# A minibinder against a Paenibacillus aminoglycoside phosphotransferase family protein

Target sequence: MHRYEAPDTVGPWHERQTKKHGRNKEQYLNSGVRFRGDERLLAFVEEHLDAMKDRPNRFQHDDFHLANLVVKDGHLSGVIDFNRCDWGDPIHDFLKIGFFSADISAAFAVGQIHGYHQGREPDAEFWRLYSFYLAMNLAGSVAWTLKVYPEGLGDMLARIDRVLEDHRYFETTVPAWYANYTRK

Starting binder, 65 residues: PPRRVPLIIDLKGRVWVYDLDTRRKARVPHKDKSFPMDAQPNPDGDAATLFFLKGTAEYVRLPRN

The site is largely helical. Target Phe100, Ser101, Ile104 and Phe108 form a mostly nonpolar patch that receives binder Phe51, with binder Met37 and Ala57 nearby. A second target surface, from Trp144 to Arg159, meets binder loop residues Leu11, Phe35 and Leu53, while the binder's first two strands reach target Leu66, Leu69 and Leu76. All structures and outcomes here are computed predictions, untested by experiment.

## The binder's loops

In round 1, Leu7Glu/Leu53Val/Lys54Glu makes the binder far worse at holding the target, according to the prediction. Binder Leu53 had rested against target Tyr149, Gly152, Asp155 and Met156, its backbone hydrogen-bonded to Arg159. Valine is shorter, and the new Glu54 could repel target Asp155. Either may matter, but the variant has no reliable placement to inspect.

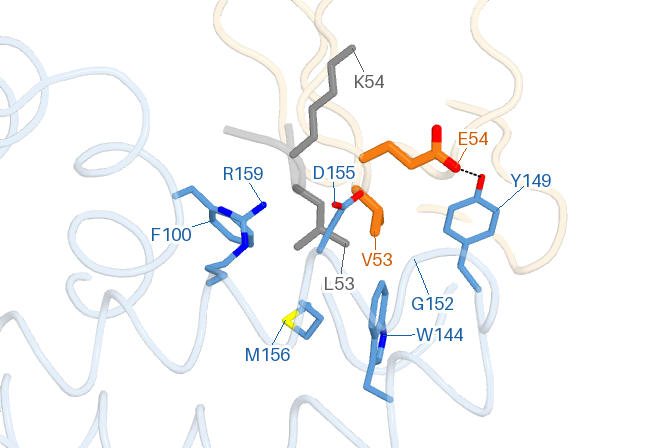
Leu53Val/Lys54Glu near target Tyr149, Asp155, Met156 and Arg159, with old side chains gray, new ones orange and target residues blue. Here and below, any dashes link polar atoms that lie close in one sampled model; the text goes by what most predictions agree on, which may be fewer bonds.

Round 2, Leu11Glu, is expected to match the running best. The binder moves, its contact with target Val148 fades, and the backbone of binder Phe52 gains a hydrogen bond to target Arg159. The leucine's nonpolar contact appears dispensable.

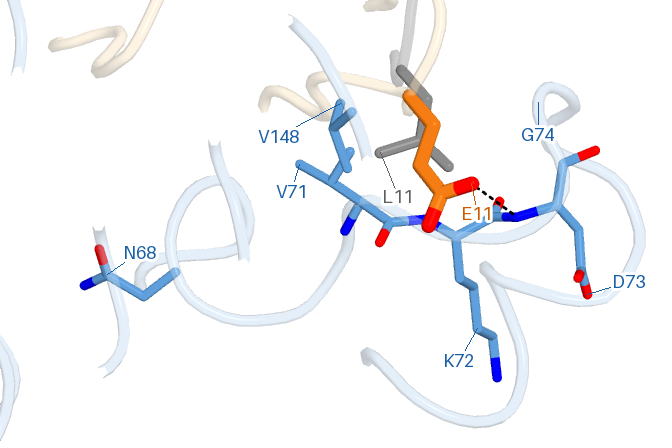
Leu11Glu with target Val71, Lys72 and Val148.

For Phe52Ser/Leu53Tyr/Lys54Arg in round 3, predicted affinity drops sharply, and no convincing complex forms. Tyrosine may be too bulky for the place binder Leu53 fills, although losing the Phe52 ring could also unsettle the binder's fifth strand.

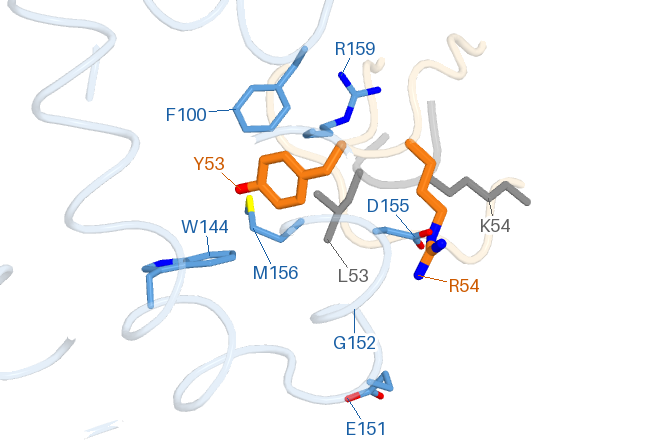
Leu53Tyr/Lys54Arg overlaid on the earlier pose, near target Gly152, Asp155, Met156 and Arg159.

The model suggests that Ser34Gly, in round 4, leaves affinity about where it was. Serine and glycine both merely graze target Tyr149, so the hydroxyl seems to add little. Elsewhere, binder Pro6 loses contact with target Leu66.

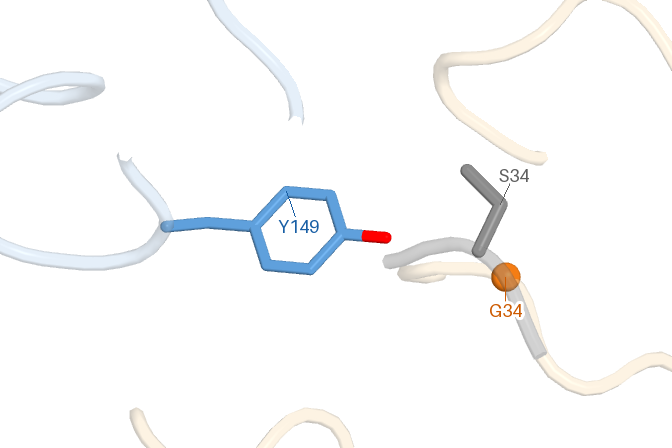
Ser34Gly beside target Tyr149.

Round 5 brings Lys33Thr/Met37Arg/Lys54Gln, predicted to hold the target far less well, with no dependable pose. Both binder lysines were marginal contacts, whereas Met37 lay against target Phe100 and Trp144. Burying a charge there is the likeliest problem, though it is not tested alone. The starting design remains the running best.

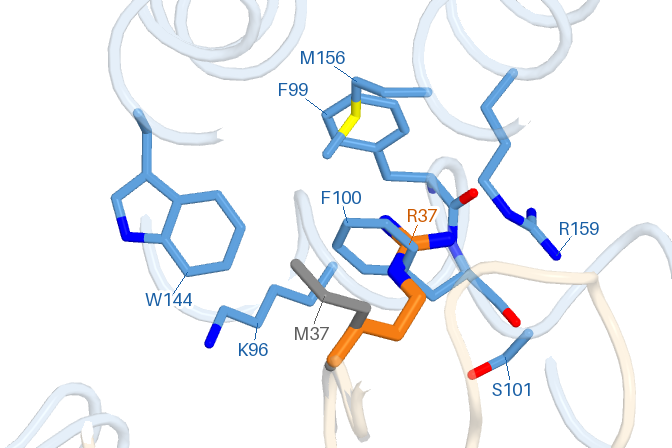
Met37Arg overlaid on the earlier pose, near target Lys96, Phe100 and Trp144.

## The fourth and fifth strands

With Phe51Met in round 6, the running best remains the better predicted binder. Methionine reaches the same target residues, Phe100, Ser101, Ile104 and Phe108, but a flexible chain probably fills this patch less well than a flat ring. The binder also resettles, gaining the bond from its Phe52 to target Arg159 and losing the hydrogen bond from its Gln40 to target Gln112.

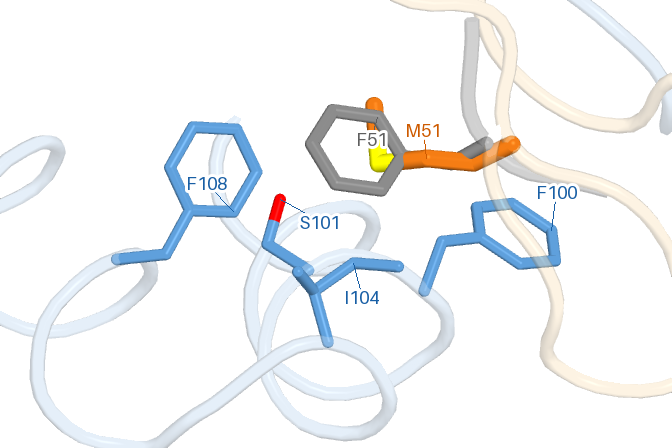
Phe51Met among target Phe100, Ser101, Ile104 and Phe108.

Round 7, Asp38Leu, raises the computed affinity. The aspartate lay against target Lys96 without a salt bridge; leucine keeps that contact and adds target Ile97. A nonpolar group plausibly suits the lysine's hydrocarbon stem and the isoleucine better than a carboxylate, which is costly to strip of water. As the binder adjusts, its Gln40 nestles against target Gln112 and its Phe52 bonds to target Arg159. This becomes the running best.

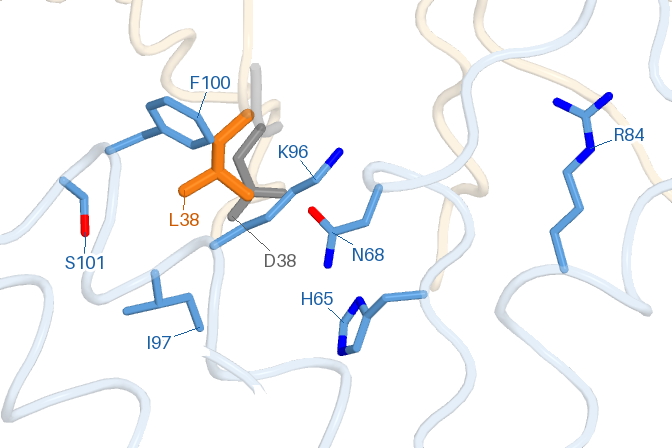
Asp38Leu beside target Lys96, Ile97 and Phe100.

Thr49Ile, in round 8, leaves modelled affinity essentially unchanged. Isoleucine reaches target Phe108, where threonine made no lasting contact, but binder Gln40 loses its hydrogen bond to target Gln112. The two effects may cancel, and the mutation is not kept.

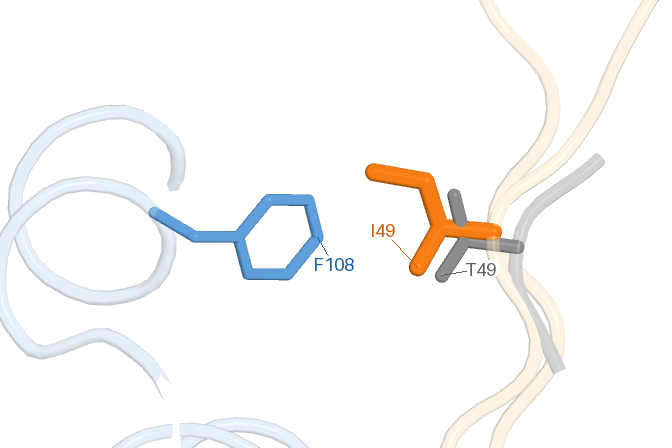
Thr49Ile beside target Phe108.

In round 9, Gln40Asn/Leu53Ser/Gly55Trp is predicted to weaken the hold greatly, and the binder cannot be placed reliably. Serine gives up most of binder Leu53's nonpolar surface, asparagine may fall short of target Gln112, and tryptophan may crowd target Asp103, Ile104 and Arg159. Their shares cannot be separated.

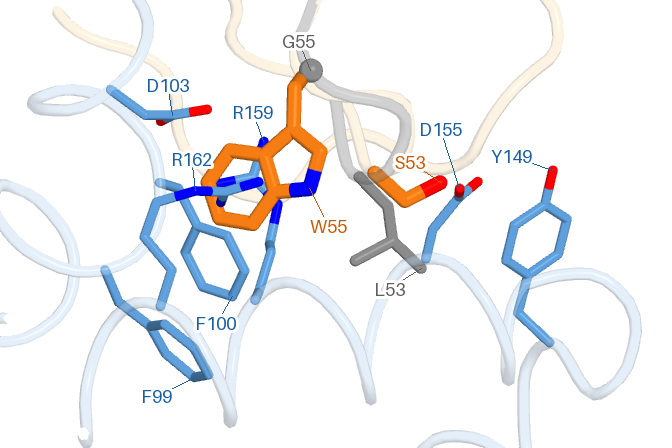
Leu53Ser/Gly55Trp overlaid on the earlier pose, near target Asp103, Tyr149, Asp155 and Arg159.

## The first strands and the surrounding rim

Round 10, Leu11Asp/Tyr18Arg/Phe51Ile, is expected to bind less well than the running best. Binder residue 11 trades target Val70 and Val148 for Lys72 and a backbone hydrogen bond with Val71, while binder residue 18 has no consistent contact before or after. Binder Ile51 stays on its patch, but Leu38 slips off target Ile97, and Gln40 stops leaning on target Phe108 and Gln112. Losing the ring at 51 is a reasonable suspect, given round 6.

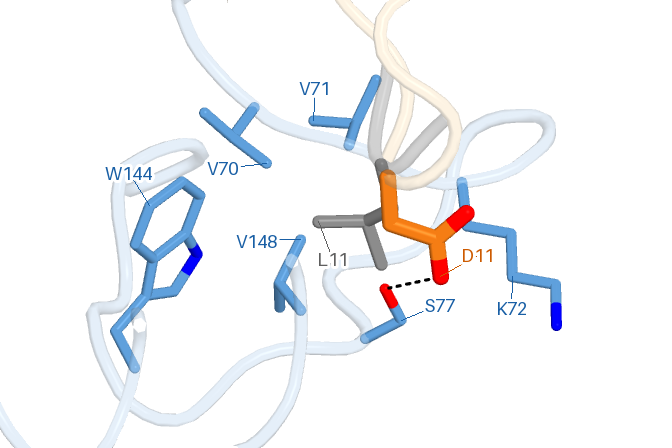
Leu11Asp near target Val70, Val71, Lys72 and Val148.

For Leu7Phe/Leu11Glu/Thr49Ile in round 11, predicted affinity is flat. Binder Phe7, like the leucine, finds no stable partner; Glu11 keeps target Val148 but loses Val70; and Ile49 again meets target Phe108 without evident benefit.

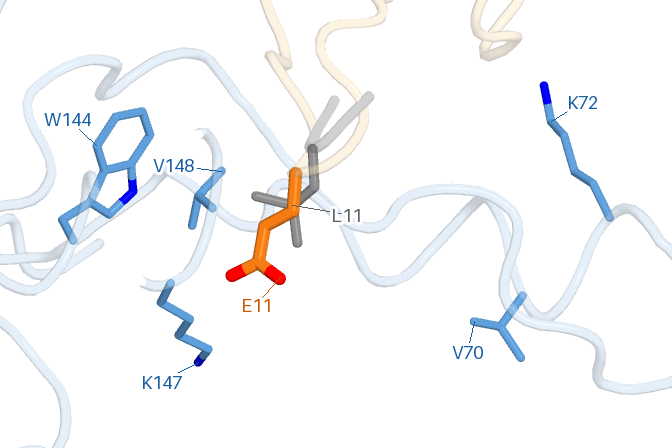
Leu11Glu near target Val70, Lys72 and Val148.

The model puts Leu11Ile, round 12, level with the running best as well. Isoleucine only brushes target Val79 and Val148, while the repositioned binder brings its Tyr18 against target Leu69. Position 11 seems indifferent to branching as well as charge.

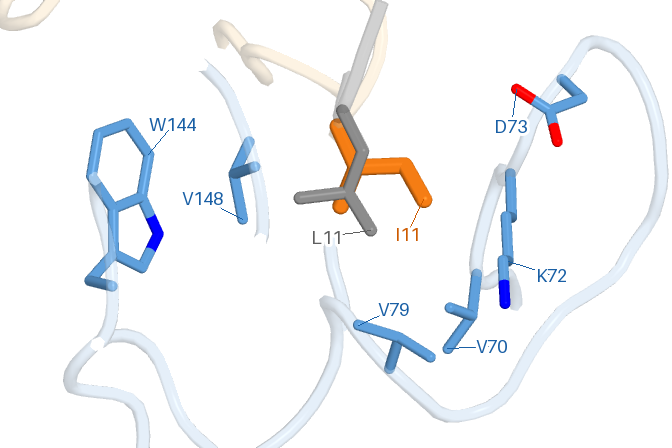
Leu11Ile near target Val70, Val79 and Val148.

Round 13's Leu11Lys/Lys25Leu/Gln40Met is predicted to hold the target no better or worse. Binder Lys11 and Leu25 just skim target Val148 and Leu76, respectively. Binder Met40 cannot keep the hydrogen bond to target Gln112 but adds nonpolar contact with Ile97, which may compensate. The bond from binder Phe52 to target Arg159 also disappears.

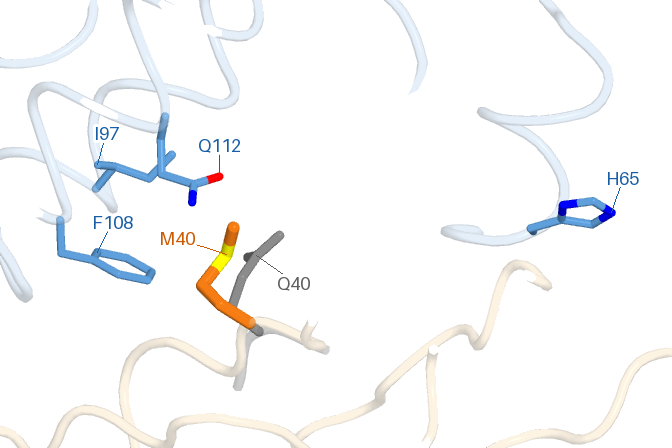
Gln40Met among target Ile97, Phe108 and Gln112.

With Leu7Asn/Tyr18Phe/Leu38Ala in round 14, the running best is by far the stronger predicted binder. In a changed pose, binder Asn7 grazes target Arg84 and Phe18 finds target Phe64. Binder Ala38, however, loses target Ile97 and hardly reaches Lys96 or Phe100. That fits a need for nonpolar bulk at 38, though the other mutations may contribute.

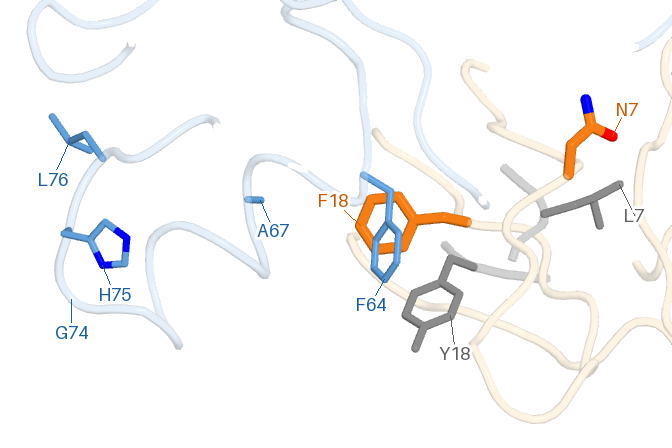
Tyr18Phe/Leu7Asn near target Phe64, Ala67 and Leu76.

Leu11Lys/Phe35Arg/Ala39Pro, in round 15, sends computed affinity steeply down. Binder Arg35 keeps target Trp144 and Tyr149 but loses Val148, putting charge where a ring had been. Binder Pro39 makes no lasting contact but could distort the strand carrying Met37, Leu38 and Gln40; Leu38 gains target Phe100 while Gln40 draws back from target Gln112. Since Lys11 was tolerated in round 13, the other two are likelier causes.

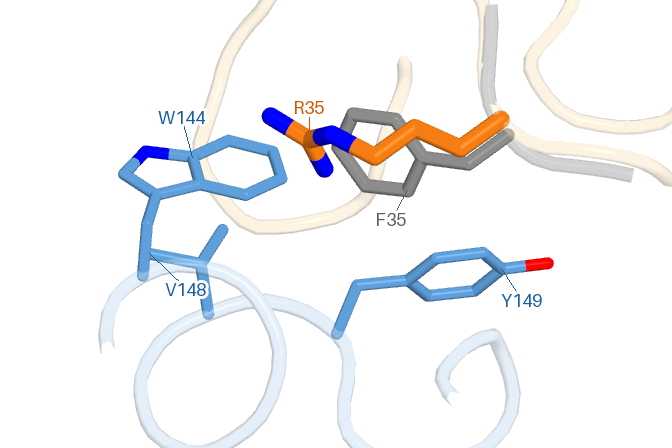
Phe35Arg against target Trp144, Val148 and Tyr149.

In round 16, the model suggests that Pro6Asn/Leu7Phe/Ser34Gly lifts affinity above that of the running best. The binder reorients, and its residue 6 exchanges contact with target Leu66 for a hydrogen bond to His61, which proline's side chain cannot make. Binder Phe7 brushes target Asn83, and Gly34 still grazes target Tyr149. The asparagine is an appealing explanation, as the other mutations appeared in neutral rounds, but it is never isolated. All three are kept.

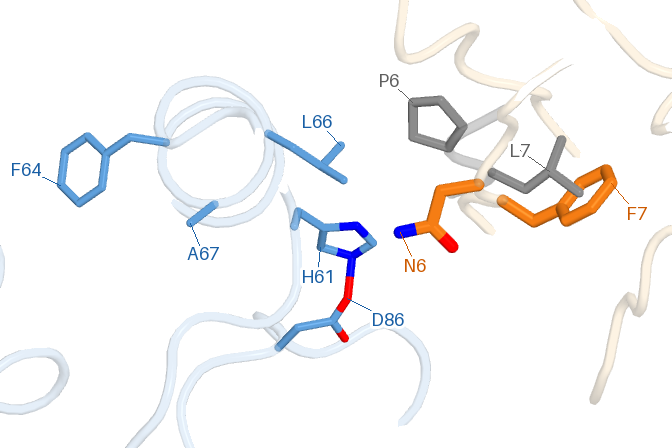
Pro6Asn/Leu7Phe near target His61, Phe64 and Leu66.

## The interface as a whole

The best design overall carries Pro6Asn/Leu7Phe/Ser34Gly/Asp38Leu and is predicted to bind far better than the start, with a confidently modelled interface.

Final sequence: PPRRVNFIIDLKGRVWVYDLDTRRKARVPHKDKGFPMLAQPNPDGDAATLFFLKGTAEYVRLPRN

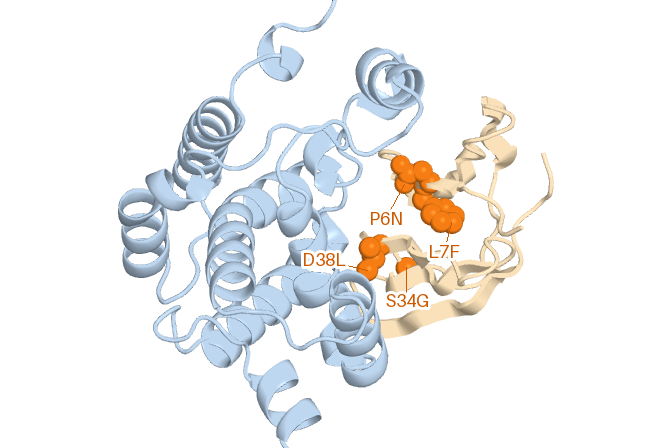
The final complex, with the target pale blue, the binder pale orange and side chains that differ from the start as orange spheres.

The predictions favor a nonpolar core. Binder position 51 prefers phenylalanine against target Ile104 and Phe108, and position 38 prefers leucine against target Lys96 and Ile97; single mutations support both. Evidence from combined mutations also favors keeping binder Leu53 against target Tyr149 and Met156, Met37 against target Phe100 and Trp144, and Phe35 against target Trp144, Val148 and Tyr149.

Polar contacts surround this core in the final model. Binder Asn6 bonds to target His61, binder Arg23 and Lys25 form salt bridges with target Asp63 and Asp73, and the binder backbone bonds to target Asn83 and Arg159, though their individual worth is unknown. Binder positions 11, 34 and 49 look tolerant. The predictions argue against giving up the ring at 51 and, less directly, against arginine at 35 or 37, shrinking 38, resizing 53, or placing proline in the fourth strand.